The target is a helix-turn-helix protein from Comamonas, possibly a single domain of it.

Target sequence: MIETPFQKHSDTSRSAAEAIADVAHTFKAKVLDAIQKAGVHGMTDEECARQLLLDPNTQRPRRVKLVEEKLVVDSGQRRKTLGGRNAIVWVSAQFKGNA

Starting antibody Fv, with heavy chain (HC) and light chain (LC) each numbered sequentially: VH: EVQLQESGPSLVKPSQTLSLTCSVTGDSSTEYYWSWIRKFPGNKLEYMGYINILGYTDYHPSLKSRISITRDTSKNQYYLQLNSVTTEDTATYYCASQGLSVWGAGTTVTVSS VL: DIVLTQSPATLSVTPGDSVSLSCRASQSVGRKLHWYQQKSHESPRLLIKYASELASGIPSRFSGSGSGTDFTLSINSVETEDFGMYFCQQDKQPIDTFGGGTKLEIK

Predicted complex (target, then binder):
């Protein structure tokens, strides 16, 4: 179970760097949740960014981190982007299966 | 920060099952998977596999038919089971945190009659 | 399988020398190459992650460089506590693999 801080007090002593870290943490949680909810169908980066209304430069680093953490894996499937290129279909690790 | 300690028997007979425990203490709230690694005589390291916080596992292909990594989240413990061991499984066994950043002290297992 | 080849197998130096250790991958691992130190009777310790990023608590005399297939671990002015084994490891492709190690020993 991944847990992110979901209570944030507006304390005037917090630094800008801490505020940015909180937002980045939140985006990672949203990306993970979207991919988990996609189940075995999974999501490409483009699909995930569009669904969450995130810029690709915001979505992709979070997905990269989730793969490094082994929470998200390559499904072995590919789907075409709007530009016609094959993109990796990402799934939450529990949907890959141990084959 | 986390601390890891391996435990289990130091001697196992051929054909038996090797069972080891990794006990984790400290703050593990940012750790999303745990790994098992072994070091053979002669200083060769082999990544054996991992288990993530969702319970998903992945294993070294040469071990896949006889390895199992499991967990008990209430005890913060991670388990390695290796079936049908031979003398070639004699090694020092380590568990490690995410990214192999923190390693346990290691436990040496000798497989011998 | 991605094979990591470390050279030299053994490097004998005097404290104060500066040294470089090589790790070569059989195919590109990008920057997903990490370095570990293991002293006698100790567990491995992460030194460098992602080819060049110094791990927490590691002295600045250690540094890493390279990408793709050729990687170097450098130690400026070797100290007596630096003697031991050094391993590289890749996590670009499952399953992770390690190099055969370089033994850094006192001359």
């Amino acid at each position: 179970m991944i847990e992110t801080p979901f209570q944030k007090h507006s304390d005037t002593s917090r630094s800008a760097a801490e505020a940015i870290a909180d937002v980045a943490h939140t985006f990672k949680a949203k990306v993970l949740d979207a991919i988990q909810k996609a189940g075995v169908h999974g999501m490409t980066d483009e699909e995930c960014a569009r669904q969450l209304l995130l810029d690709p430069n915001t979505q992709r680093p979070r997905r990269v981190k989730l793969v490094e953490e082994k929470l998200v894996v390559d499904s072995g499937q590919r789907r075409k982007t709007l530009g016609g290129r094959n993109a990796i279909v990402w799934v939450s690790a529990q949907f890959k299966g141990n084959a | 920060e986390v601390q890891l300690q391996e435990s289990g028997p130091s001697l196992v007979k051929p054909s038996q099952t090797l069972s080891l425990t990794c006990s984790v203490t400290g703050d593990s709230s940012t750790e999303y998977y745990w790994s098992w690694i072994r070091k053979f005589p002669g200083n060769k390291l082999e990544y054996m596999g991992y288990i993530n916080i969702l319970g998903y596992t992945d294993y070294h292909p040469s071990l896949k038919s006889r390895i199992s990594i499991t967990r008990d989240t209430s005890k913060n413990q991670y388990y390695l089971q290796l079936n049908s061991v031979t003398t070639e499984d004699t090694a020092t066994y380590y568990c490690a945190s995410q990214g192999l950043s923190v390693w346990g002290a290691g436990t040496t297992v000798t497989v011998s009659s | 399988d991605i094979v990591l080849t470390q050279s030299p197998a053994t490097l004998s130096v005097t404290p104060g020398d500066s040294v470089s250790l090589s790790c070569r991958a059989s195919q590109s691992v990008g920057r997903k190459l990490h370095w570990y130190q293991q002293k006698s009777h100790e567990s491995p310790r992460l030194l460098i992650k992602y080819a060049s990023e110094l791990a927490s608590g590691i002295p600045s005399r250690f540094s890493g460089s390279g990408s793709g297939t050729d990687f170097t671990l450098s130690i400026n002015s070797v100290e007596t506590e630096d003697f031991g084994m050094y391993f590289c490891q890749q996590d670009k492709q499952p399953i992770d693999t390690f190099g055969g190690g370089t033994k850094l020993e006192i001359k």

Every structure here is a model, and every statement about binding is a prediction drawn from the modeled interface, not a measurement.

The first candidate, HC Y56R, is predicted to destabilize the complex. HC Tyr56 in CDR-H2 rests against target Ala93, whereas the arginine variant has no reliable pose. A flexible, positive side chain may be a poor match for a loop that also holds target Lys96. The starting Fv remains the working design.

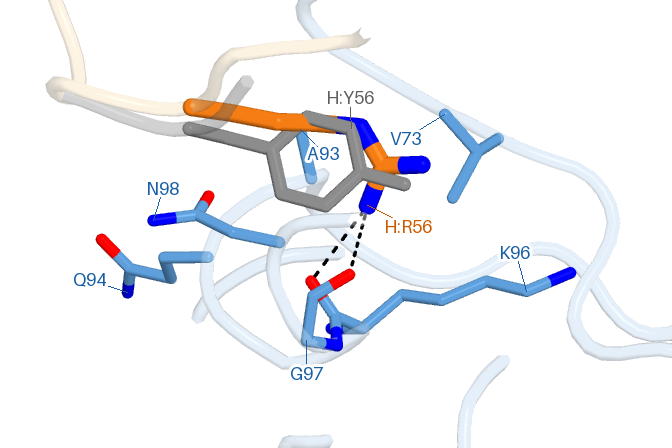
HC Y56R near target Ala93, Gln94 and Lys96, with the old side chain in gray, the new in orange and target residues in blue. Here and below, any dashes link polar atoms that lie close in one sampled model; only those that persist from model to model count as bonds in the text.

LC Y50F, in CDR-L2, is predicted to leave stability about unchanged. Removing the hydroxyl costs a hydrogen bond to target Glu68, but the ring still lies against that residue. The bond seems to contribute little, and the mutation is not kept.

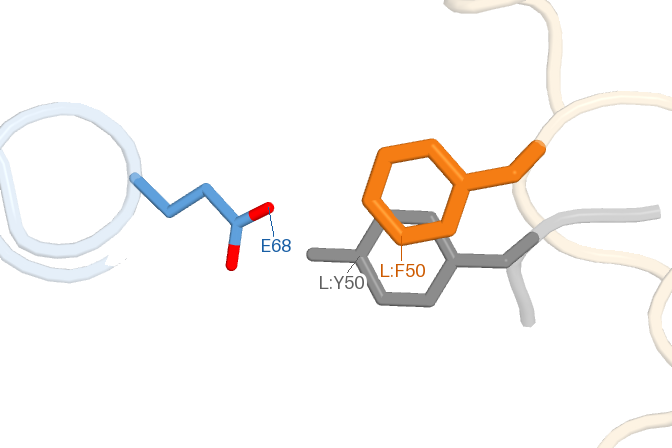
LC Y50F beside target Glu68.

At the same position, LC Y50H is predicted to stabilize the complex. Histidine only grazes target Glu68, but the pose shifts and LC Lys32 forms a salt bridge with that glutamate. The smaller ring may help by allowing this rearrangement. This candidate becomes the working design.

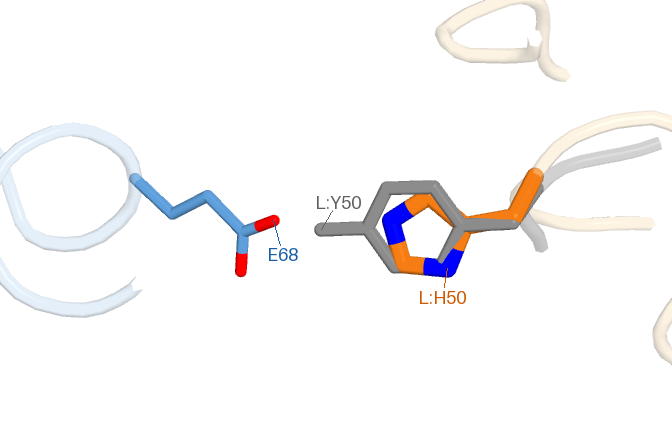
LC Y50H and target Glu68.

Combining HC L54I, Q98S and S101T with LC H50Y is predicted to destabilize the complex severely. In the working design, HC Leu54 contacts target Leu71, HC Gln98 brushes Glu69, and HC Ser101 has no consistent partner. The candidate cannot be placed with confidence and is dropped. It undoes the helpful LC histidine, but the loss cannot be assigned to any one mutation.

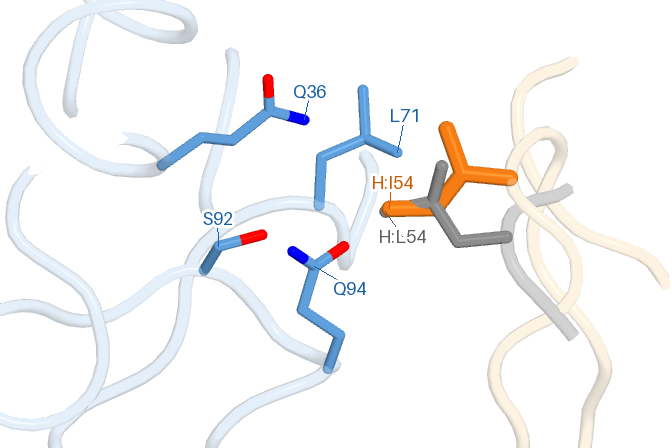
HC L54I with target Gln36, Leu71, Ser92 and Gln94.

With HC N52I, the prediction is a destabilized complex. HC Asn52 in CDR-H2 hydrogen bonds to the backbone of target Lys70, which an isoleucine side chain can only lean against. The pose moves, separating HC Ile53 and Leu54 from target Leu71, and HC Tyr56 from Ala93. The asparagine appears to position the whole loop, and it stays.

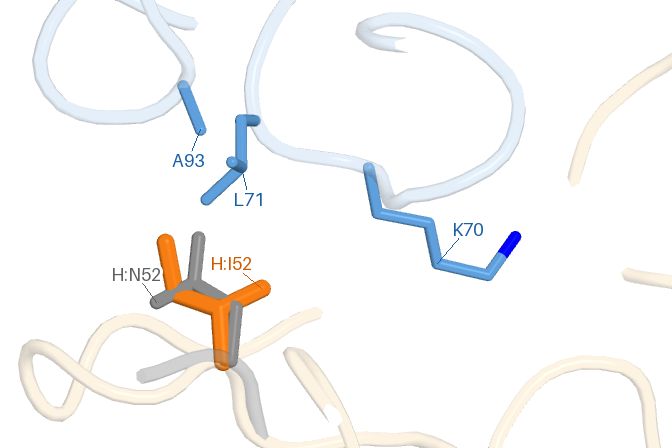
HC N52I near target Lys70, Leu71 and Ala93, with the old binder superimposed on the new pose.

HC Y56F makes no appreciable difference to predicted stability. The ring's contact moves from target Ala93 to neighboring Gln94, suggesting an even trade and little need for the hydroxyl. The working design is unchanged.

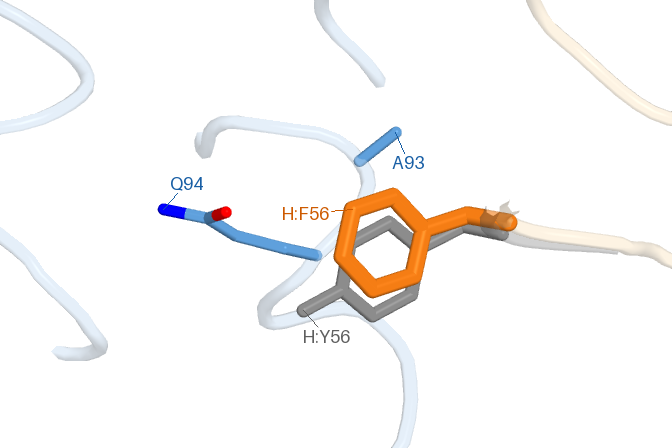
HC Y56F beside target Ala93 and Gln94.

Strong destabilization is predicted for HC Y33S, in CDR-H1. HC Tyr33 lies against target Glu69 and Lys70, where a broad ring can cover the aliphatic parts of charged side chains. Serine is probably too small to do this, and no dependable pose emerges. Tyrosine is retained.

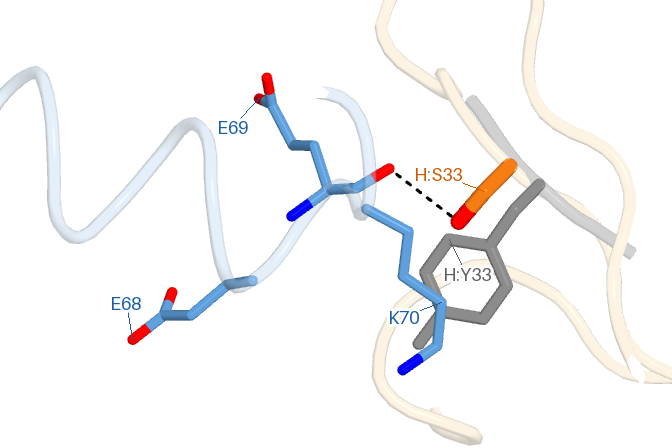
HC Y33S with target Glu68, Glu69 and Lys70.

HC L54F is predicted to stabilize the complex. Phenylalanine keeps the leucine's contact with target Leu71 and also reaches Gln94, while HC Gln98 settles against target Glu69. The larger hydrophobic side chain plausibly fills this surface more completely. The mutation joins LC Y50H in the working design.

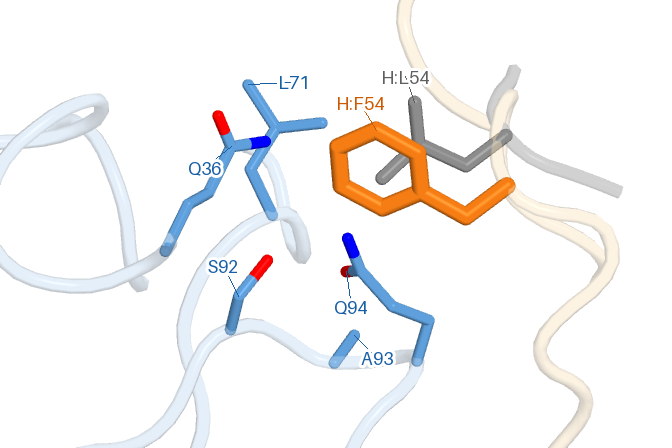
HC L54F among target Gln36, Leu71, Ser92, Ala93 and Gln94.

The candidate carrying HC Y33M is predicted to be greatly destabilized. The ring's packing against target Glu69 and Lys70 gives way to an uncertain pose. Methionine is larger and more hydrophobic than serine, yet it also seems unable to replace a rigid, flat side chain. It is discarded.

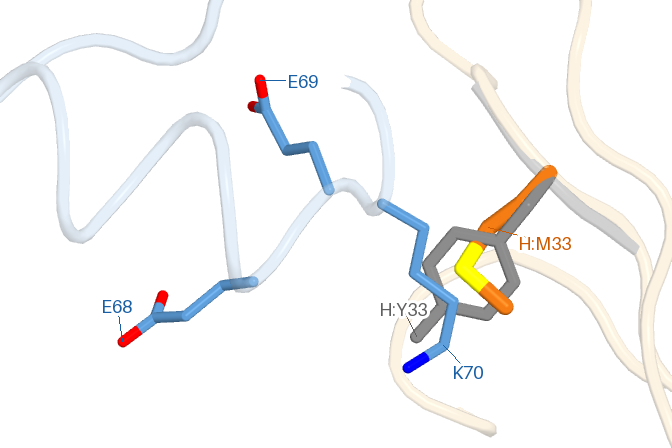
HC Y33M near target Glu68, Glu69 and Lys70, with the variant overlaid on the earlier design's pose.

Together, HC S29R, Y33S, F54L and Y56V are predicted to destabilize the complex sharply. HC Ser29 has no regular target contact, but the other mutations replace rings that meet target Glu69 and Lys70 (HC Tyr33), Leu71 and Gln94 (HC Phe54), and Ala93, Lys96 and Asn98 (HC Tyr56). No trustworthy pose results, and the set is rejected. Y33S was very damaging alone and could be explanation enough, so little can be concluded about the others.

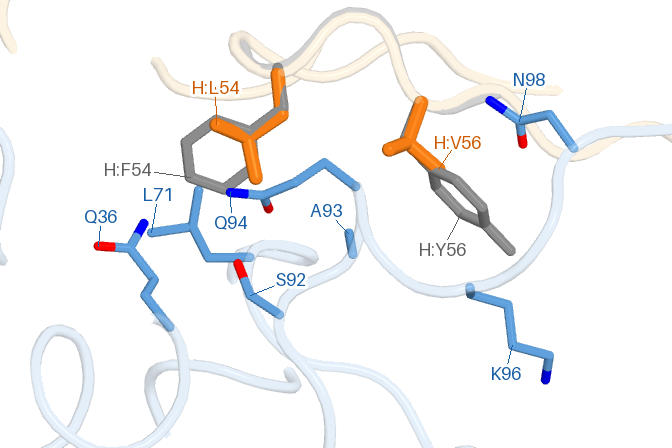
HC F54L and Y56V near target Leu71, Ala93, Gln94, Lys96 and Asn98, with the variant overlaid on the earlier design's pose.

Lengthening the amide side chain with HC N52Q is predicted to destabilize the complex. Glutamine preserves the hydrogen bond to the target Lys70 backbone, but HC Phe54 loses target Gln94 and HC Gln98 loses Glu69. Taken with the isoleucine result, this suggests that both the bond and the short reach matter. Asparagine stays.

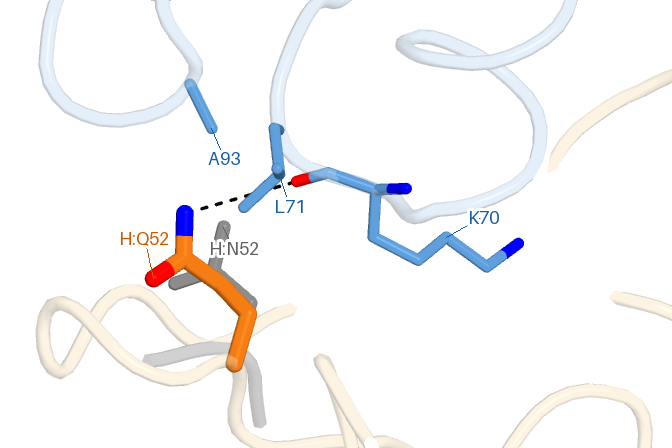
HC N52Q with target Lys70, Leu71 and Ala93.

For HC Y32N, in CDR-H1, predicted stability holds roughly level. Like the tyrosine, asparagine contacts target Glu69 and Leu71, and it adds a hydrogen bond to Glu69. A ring appears unnecessary here, but the new bond brings no net gain and the mutation is not adopted.

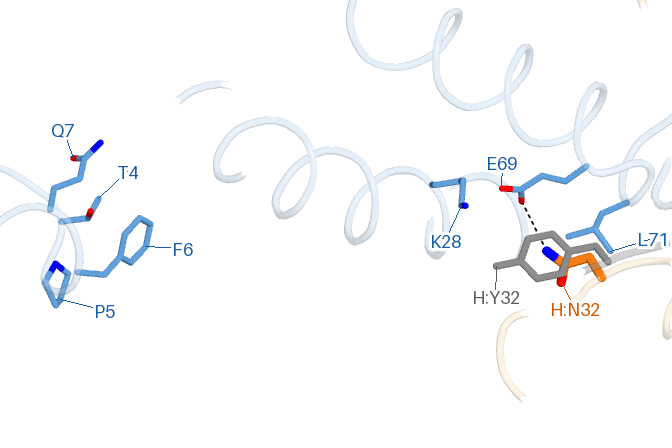
HC Y32N with nearby target residues including Lys28, Glu69 and Leu71.

HC Y33L is predicted to destabilize the complex by a wide margin. With leucine in place of the ring that covers target Glu69 and Lys70, the model finds no convincing pose. As with methionine, hydrophobicity alone seems insufficient, and the working design keeps its tyrosine.

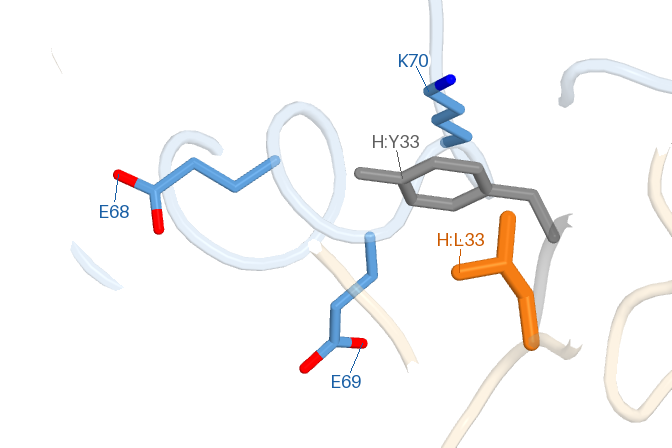
HC Y33L beside target Glu68, Glu69 and Lys70.

LC K32N, in CDR-L1, is predicted to be about neutral. The salt bridge to target Glu68 becomes a hydrogen bond, LC Asp96 gains a salt bridge to target Lys70, and HC Gln98 comes away from Glu69. These changes may cancel out, and the candidate is set aside.

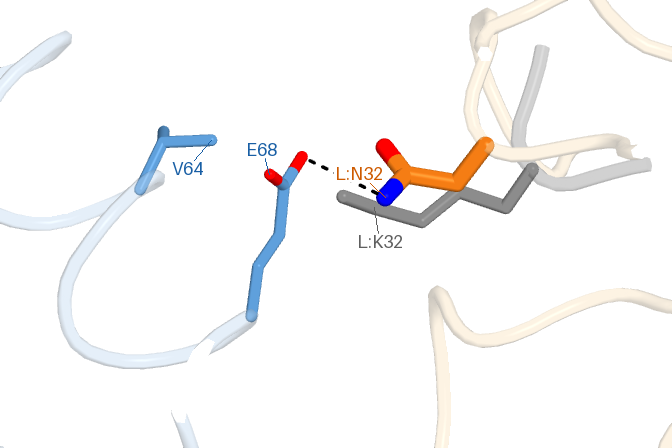
LC K32N near target Val64 and Glu68.

On its own, HC Y56V is predicted to stabilize the complex. Tyrosine lies along target Ala93, Lys96 and Asn98, whereas valine only skims Ala93 and Gln94. The pose shifts, and HC Gln98 loses target Glu69. These sparser contacts do not explain the gain, though a compact side chain may let the loop seat more comfortably. Valine enters the working design.

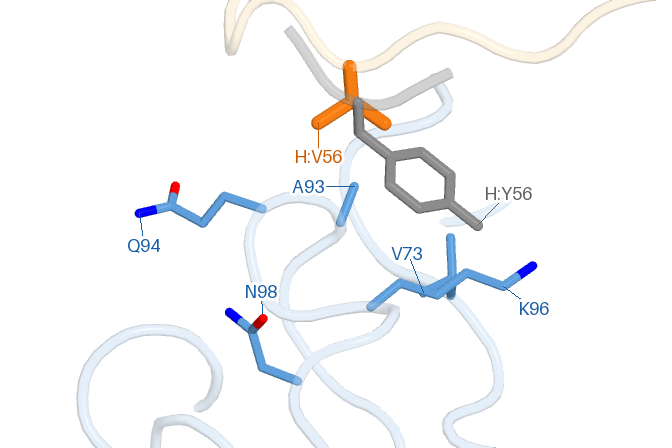
HC Y56V with target Val73, Ala93, Gln94, Lys96 and Asn98.

A candidate combining HC T30D, Y32A and Y50F with LC Q93P is predicted to stabilize the complex. HC Ala32 keeps the contacts with target Glu69 and Leu71, and HC Phe50 keeps the one with Lys70. HC position 30 and LC position 93 have no stable target contact before or after. Elsewhere, HC Asn52 now meets target Leu71, HC Phe54 reaches Leu32, and HC Val56 packs against Ala93, while LC Lys32 loses its salt bridge to Glu68. Closer seating of CDR-H2 may account for the gain, but no single mutation can be credited. All are carried forward.

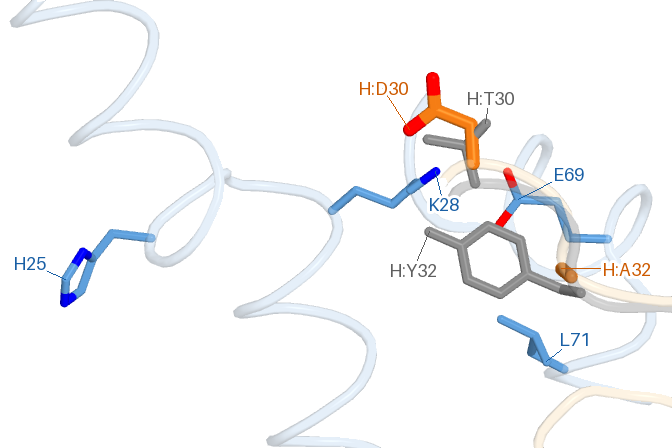
HC Y32A and T30D near target His25, Lys28, Glu69 and Leu71.

This is the best design overall, with a confidently modeled interface and a complex predicted to be far more stable than the starting one. It carries HC T30D, Y32A, Y50F, L54F and Y56V, plus LC Y50H and Q93P.

Final sequence: VH: EVQLQESGPSLVKPSQTLSLTCSVTGDSSDEAYWSWIRKFPGNKLEYMGFINIFGVTDYHPSLKSRISITRDTSKNQYYLQLNSVTTEDTATYYCASQGLSVWGAGTTVTVSS VL: DIVLTQSPATLSVTPGDSVSLSCRASQSVGRKLHWYQQKSHESPRLLIKHASELASGIPSRFSGSGSGTDFTLSINSVETEDFGMYFCQQDKPPIDTFGGGTKLEIK

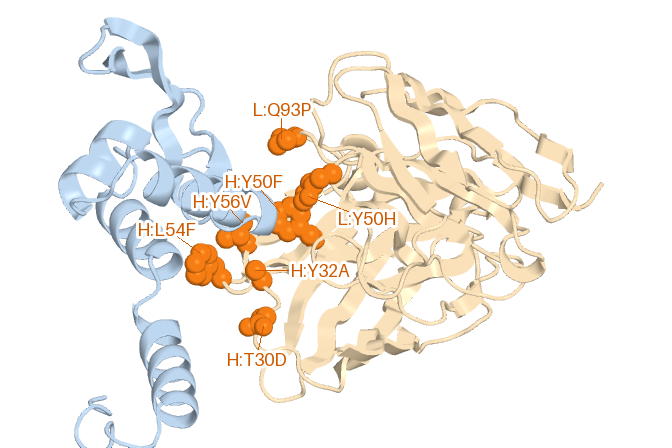
The final complex, with the target in pale blue, the binder in pale orange and side chains that differ from the start as orange spheres.

Against this target, the predictions favor a binder that holds the Glu69–Leu71 stretch and the Ala93–Lys96 loop through CDR-H1 and CDR-H2. They call for tyrosine at HC 33, over target Glu69 and Lys70, and the short amide of HC Asn52, bonded to the Lys70 backbone. Target Leu71 suits hydrophobic neighbors: HC Ile53 and an aromatic HC Phe54, which also reaches target Leu32 and Gln94. Compact valine is preferred at HC 56, and histidine at LC 50. HC Phe50 against target Lys70 and the salt bridge from HC Asp58 to target Lys96 complete the modeled interface, though neither is tested alone. HC 32 tolerates small side chains, and the individual polar bonds to target Glu68 appear dispensable. The changes predicted to be worth avoiding are small or nonaromatic residues at HC 33, a longer or nonpolar side chain at HC 52, and arginine at HC 56.